The surface this nanobody covered was a mostly helical stretch near the C-terminal end of the target chain, where hydrophobic side chains lie among polar and charged ones. The target was a bifunctional (p)ppGpp synthetase/guanosine-3',5'-bis(diphosphate) 3'-pyrophosphohydrolase, possibly just one domain of it. Every structure here was predicted by computer, and every outcome was calculated from the modelled interface, not measured.

Target sequence: MYEALFKRIKSTDFPLKCRGMYYFSKGRHAHQERKGSGFPYFVHPRGVAYIVMEHGGSVDQINAALAHDLLEDTETSYLEIMAVGNSEHCADLCTELRNNEILKEEMGKEAYITEKLLKMSEEALLIKLADMVYNSYDQPGEKALNRMYKNVCTLLLKRKLNDKCKELANLVILA

Starting nanobody: DVQLVESGGGLVQPGGSLRLSCAASESIRSHKNMAWYRQGPGEQRELVAVIFDMTFLMYADSVKGRFTISRDNAKNMVYLLMSNLRPEDTAVYYCNRNDLGPWGQGTQVTVSS

Residues are numbered sequentially along each chain, not by an antibody scheme. All substitutions were in the nanobody, and each mutant was built on and compared with the current lead, initially the starting sequence.

The first mutant carried F56T in CDR2. Phe56 had no contacts that could be assigned, because the starting nanobody could not be placed reliably on the target. The mutant came out ahead in the prediction and became the current lead. Thr56 made no consistent contact itself, so the contacts did not explain the gain, though removing a bulky ring may have let the loop settle.

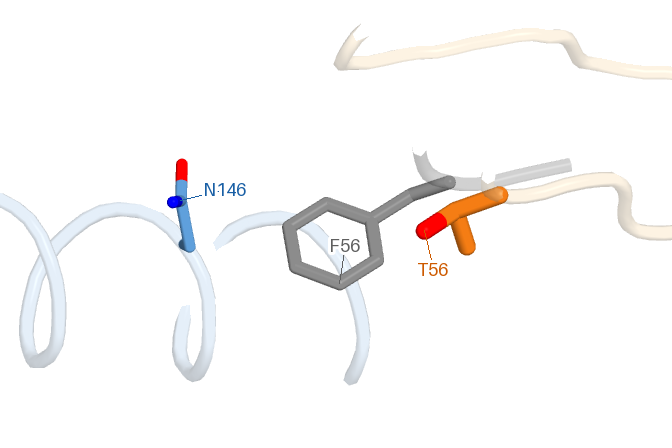
F56T near target Asn146, with the old side chain in gray, the new one in orange and target residues in blue. These views use one predicted model apiece and draw its polar contacts as dashes; only those that persist from model to model count as bonds in the text.

M54N changed a nearby CDR2 methionine that had no lasting contact with the target. Predicted binding was essentially unchanged, and the substitution was not kept. Asn54 found no partner either, suggesting that this position lay outside the interface.

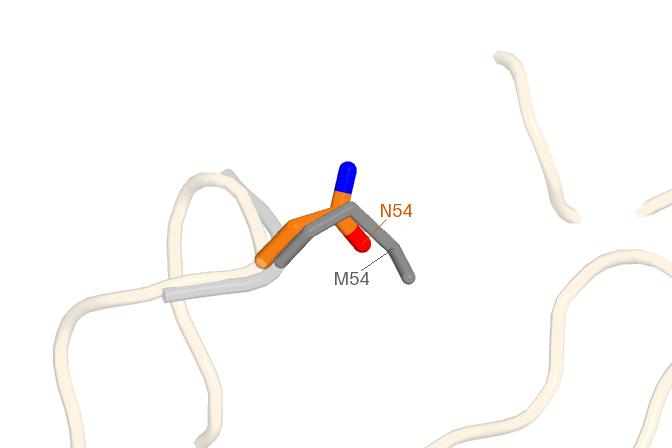
M54N, with no target residue close enough to be drawn.

V50P in CDR2 was paired with N98Y in CDR3. Val50 had rested against target Cys153, and Asn98 against target Leu174. The pair fell far behind in the prediction, leaving no reliable binding arrangement. Proline lacks a backbone amide hydrogen and could have distorted the strand at position 50, but the substitutions were not separated.

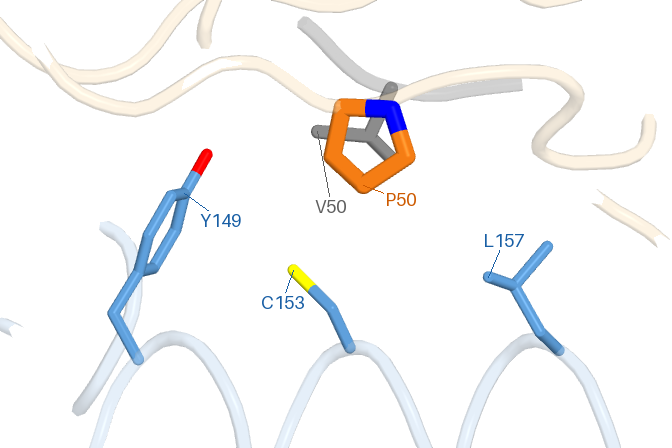
V50P with target Tyr149, Cys153 and Leu157.

The next mutant combined M58K in CDR2 with L100R in CDR3. Met58 had lain across target Lys150, Cys153, Thr154 and Leu157, while Leu100 met target Asn170. Binding was predicted to weaken greatly, and the nanobody could no longer be placed with confidence. Both substitutions put a positive charge where a hydrophobic side chain had packed, and either could have been responsible.

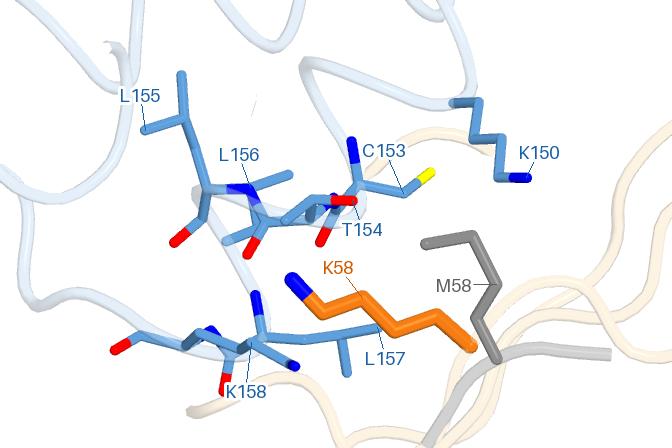
M58K, overlaid on the earlier design's pose, with target Lys150, Cys153, Thr154 and Leu157 among the residues drawn.

V50F and R97Y replaced the valine against target Cys153 and a CDR3 arginine that only grazed target Ile173 and Leu174. This mutant came out far behind in the prediction. No dependable complex emerged, perhaps because one or both rings needed more room than was available.

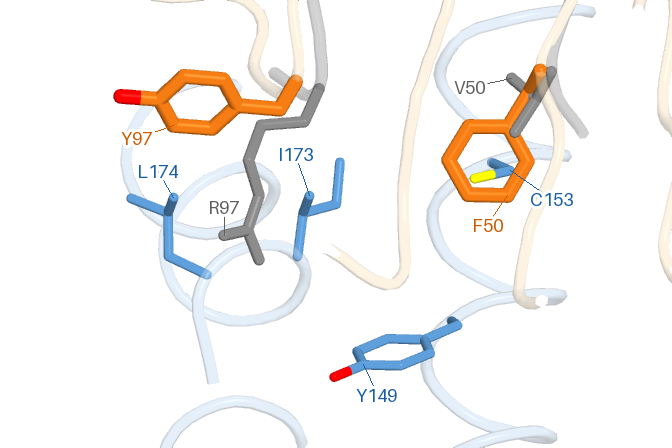
V50F and R97Y with target Tyr149, Cys153, Ile173 and Leu174.

Y59F in CDR2 was then combined with N98Y. Tyr59 had brushed target Leu157, and Asn98 had sat against target Leu174. The prediction put this pair behind the current lead. Phe59 kept the light contact, while Tyr98 lay against target Ile173 instead of Leu174. Since a complex could still be modelled with Tyr98, Pro50 became the likelier cause of the earlier loss of a defined pose.

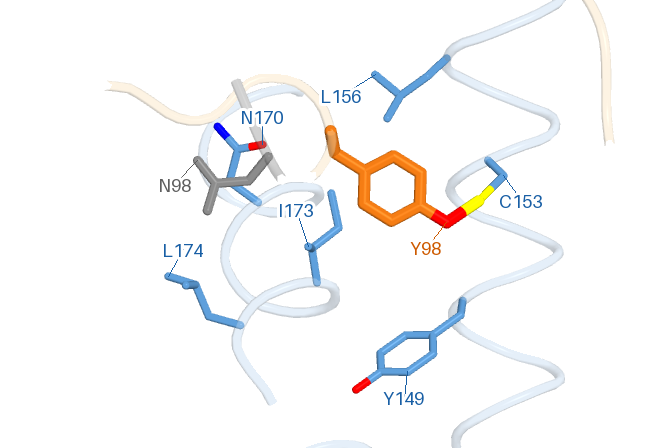
N98Y with nearby target residues, including Asn170, Ile173 and Leu174.

N33H altered a CDR1 asparagine that both lay against target Tyr149 and hydrogen-bonded to it. The mutant finished level in the prediction, so the current lead stayed. His33 contacted target Tyr149 and Ile173 and formed a hydrogen bond to the Ile173 backbone. One hydrogen bond had apparently been traded for another with little net effect.

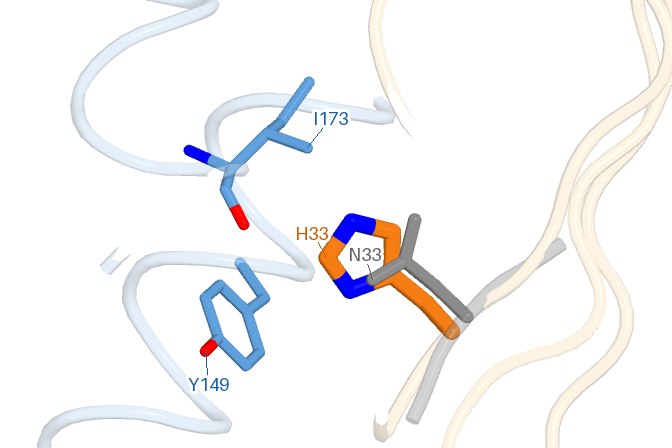
N33H with target Tyr149 and Ile173.

N33D and V50F together changed the asparagine bonded to target Tyr149 and the valine beside target Cys153. They were predicted to weaken binding severely, and no convincing placement remained. Burying an aspartate may have been costly. However, all the mutants altered at position 50 had lost their pose, which hinted that valine fitted closely there, although none isolated it.

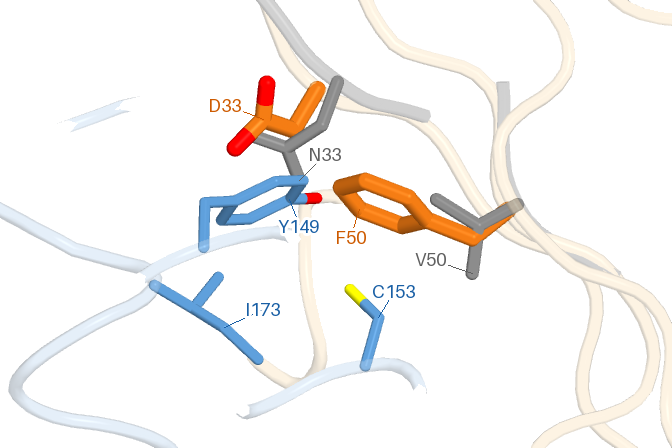
N33D and V50F, overlaid on the earlier design's pose, with target Tyr149, Cys153 and Ile173.

Y59I, on its own, replaced the tyrosine that skimmed target Leu157. It came out far behind in the prediction, with the nanobody's position now uncertain. So slight a contact could hardly explain this. Tyr59 may instead have supported the nanobody's own structure next to Met58.

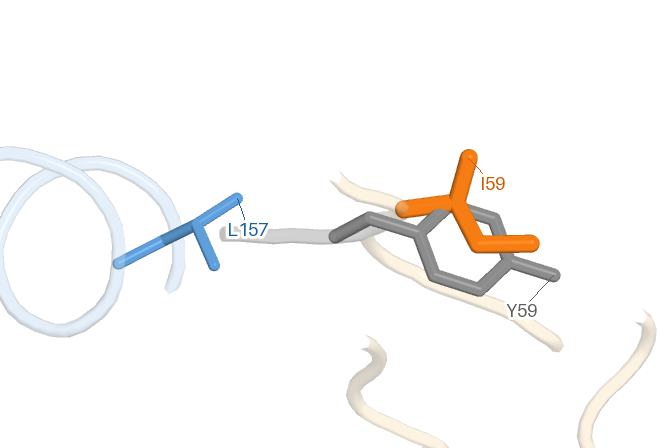
Y59I with target Leu157.

N33H returned alongside D99L in CDR3. Asn33 had been hydrogen-bonded to target Tyr149, and Asp99 had bonded to target Asn170 through both side chain and backbone. The pair was predicted to strengthen binding greatly and became the current lead, with Thr56 retained. His33 lay against target Ile173 and bonded to its backbone. Leu99 kept the backbone hydrogen bond to target Asn170 and nestled against Leu156, Lys166 and Asn170. Because N33H alone had been neutral, D99L probably supplied the gain, at least in the presence of His33. Covering nonpolar surface with leucine seemed worth more than the aspartate's side-chain hydrogen bond.

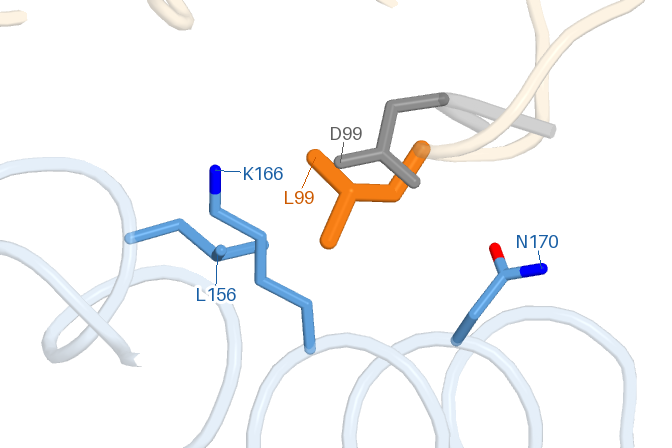
D99L with target Leu156, Lys166 and Asn170.

Y59M exchanged the tyrosine at the edge of target Leu157 for a flexible side chain. Predicted binding weakened sharply. Met59 still grazed Leu157, but target Lys150 now met nanobody Leu57 instead of Phe52. That shift suggested that position 59 influenced how the rest of CDR2 sat.

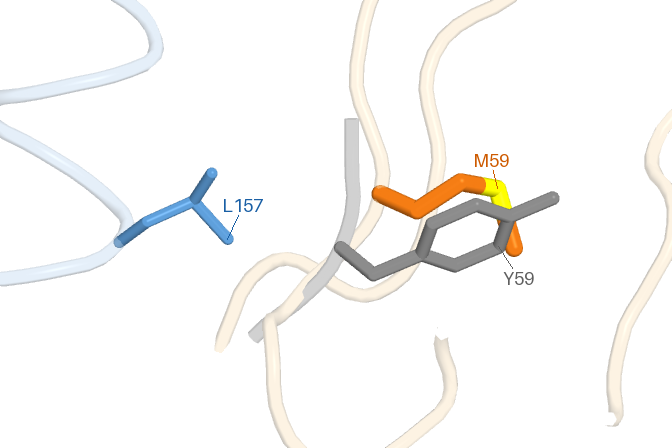
Y59M with target Leu157.

K32G in CDR1 came with N98V. Lys32 had made glancing contact with target Leu145, and Asn98 had rested on target Leu174. The mutant trailed far behind in the prediction. Gly32 lost touch with the target, whereas Val98 still met Leu174. These small differences did not explain so large a drop, though either substitution might have altered the shape of its loop.

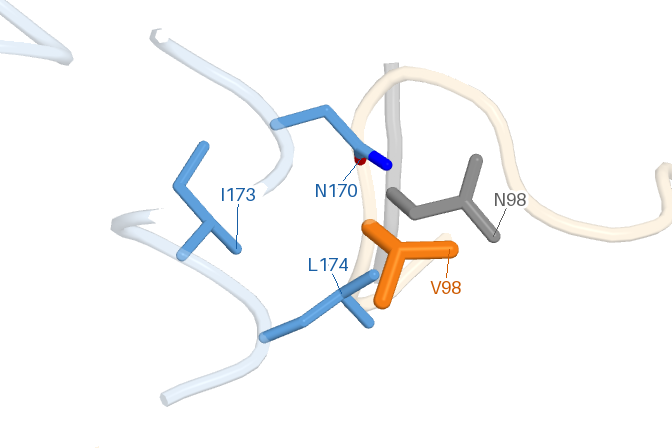
N98V with target Asn170, Ile173 and Leu174.

Y59F was next tested alone, removing just the hydroxyl from the tyrosine that brushed target Leu157. It made no appreciable difference to predicted binding and was not carried forward. Phe59 kept that contact, while nanobody Asn98 left target Leu174 and hydrogen-bonded to Asn170. Set beside isoleucine and methionine, this suggested that the aromatic ring was what mattered. It also pointed to N98Y as the liability in their earlier pairing, albeit on a different lead.

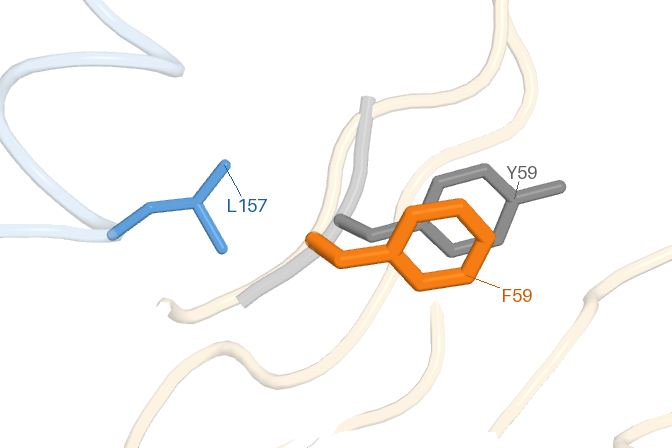
Y59F with target Leu157.

L57T and L100G changed a CDR2 leucine with no persistent target contact and a CDR3 leucine lying against target Glu167 and Asn170. Together they came out behind in the prediction. Thr57 remained clear of the target, and Gly100 only just reached Asn170. Lost packing at position 100 was a plausible cause, though an indirect effect of L57T could not be excluded.

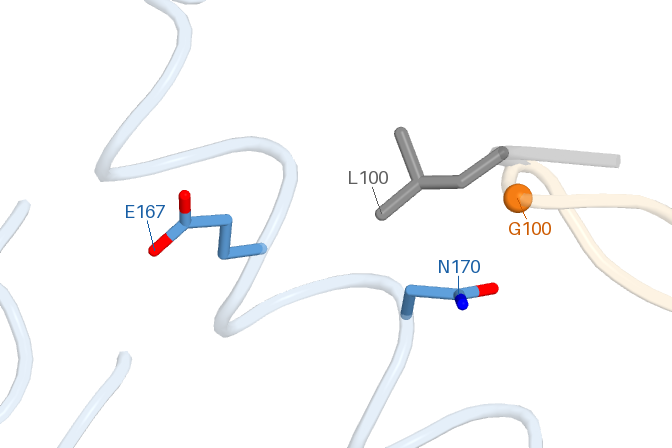
L100G with target Glu167 and Asn170.

H33Y replaced the histidine that leaned on target Ile173 and hydrogen-bonded to its backbone. This substitution was predicted to strengthen binding, and the mutant became the current lead. Tyr33 gave up the hydrogen bond but spanned target Cys153 and Ile173. Nanobody Phe52 also reached target Cys153, and Leu99 gained target Ala169 and Ile173 while leaving Lys166. Nanobody Asn98 lost its contact with target Leu174. The larger ring seemed to complete a hydrophobic cluster at the center of the interface.

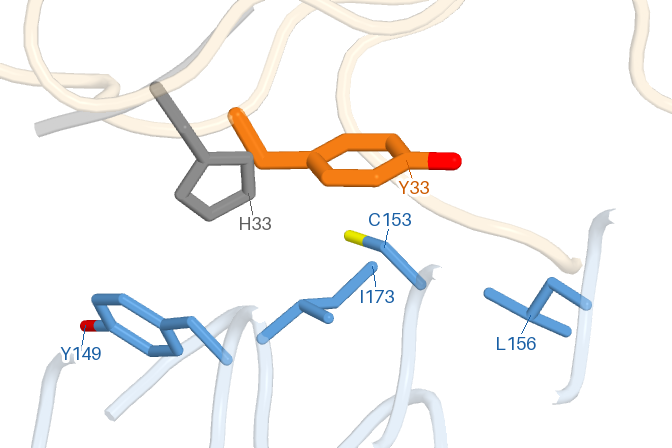
H33Y with target Tyr149, Cys153, Leu156 and Ile173.

F52R changed a CDR2 ring that covered target Tyr149, Lys150 and Cys153. The prediction showed no real change, and Phe52 was retained. Arg52 stayed against Tyr149 and hydrogen-bonded to target Asn146, while nanobody Lys64 no longer sat near the like-charged target Lys158. These gains may have offset the lost packing.

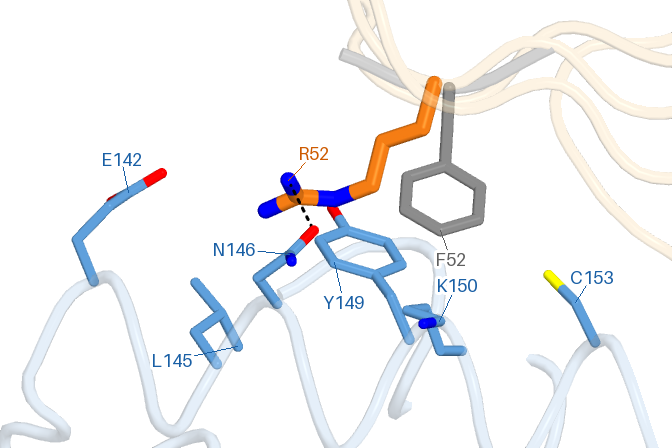
F52R with nearby target residues, including Asn146, Tyr149, Lys150 and Cys153.

Y33P and Y59H replaced the tyrosine spanning target Cys153 and Ile173 and the one grazing target Leu157. This mutant came out behind in the prediction. Pro33 contacted target Tyr149 and Ile173 but not Cys153, and His59 still brushed Leu157. Nanobody Lys32 left Tyr149 and bonded to the backbone of target Ala175, and Lys64 no longer lay close to target Lys158. A thinner hydrophobic cluster or poorer support from position 59 could each have accounted for the decline.

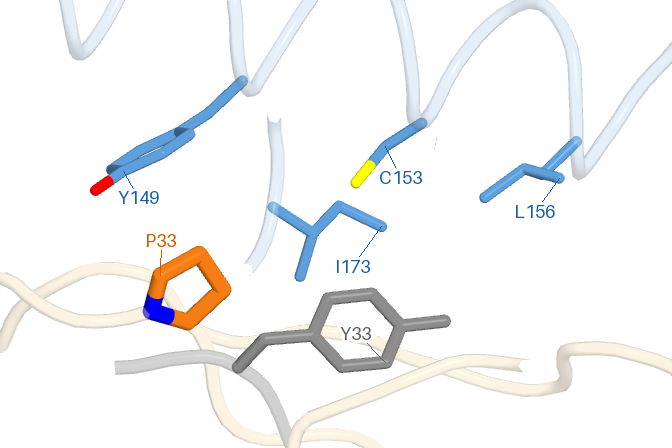
Y33P with target Tyr149, Cys153, Leu156 and Ile173.

The best design overall was the H33Y mutant, which differed from the start by N33Y, F56T and D99L. It came out far ahead of the start in the prediction, although its modelled interface was only moderately confident.

Final nanobody: DVQLVESGGGLVQPGGSLRLSCAASESIRSHKYMAWYRQGPGEQRELVAVIFDMTTLMYADSVKGRFTISRDNAKNMVYLLMSNLRPEDTAVYYCNRNLLGPWGQGTQVTVSS

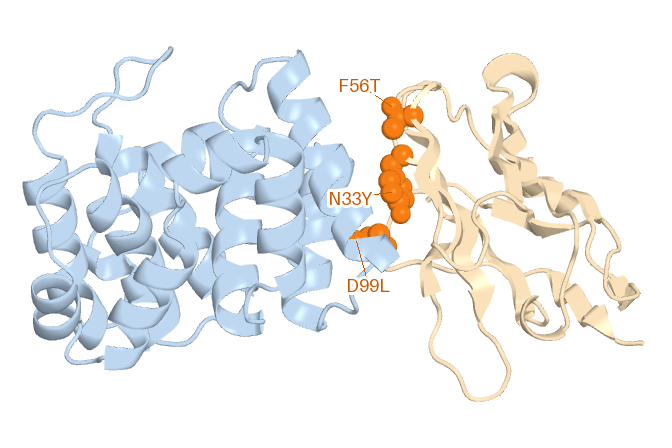
The final complex, with the target in pale blue, the nanobody in pale orange and the side chains that differ from the start as orange spheres.

For this target, the predictions favored hydrophobic coverage of the helical surface around Tyr149, Cys153, Leu156, Leu157 and Ile173. On the nanobody, that meant tyrosine at position 33 to bridge target Cys153 and Ile173, and leucine at 99 to cover target Leu156, Ala169 and Ile173 while its backbone bonded to Asn170. Val50, Met58, Leu100 and framework Leu47 extended the packing, with Lys32 against target Tyr149 and framework Asp61 forming a salt bridge with target Lys158. Threonine was preferred to phenylalanine at 56, and met target Lys150 in the final model. Position 52 accepted phenylalanine or arginine, while 59 favored tyrosine or phenylalanine despite its minimal contact.

The clearest things to avoid were isoleucine or methionine at 59. On the weaker evidence of paired substitutions, the predictions also disfavored proline or a large ring at 50, aspartate or proline at 33, positive charge at 58 or 100, glycine at 32 or 100, and replacing Arg97 or Asn98.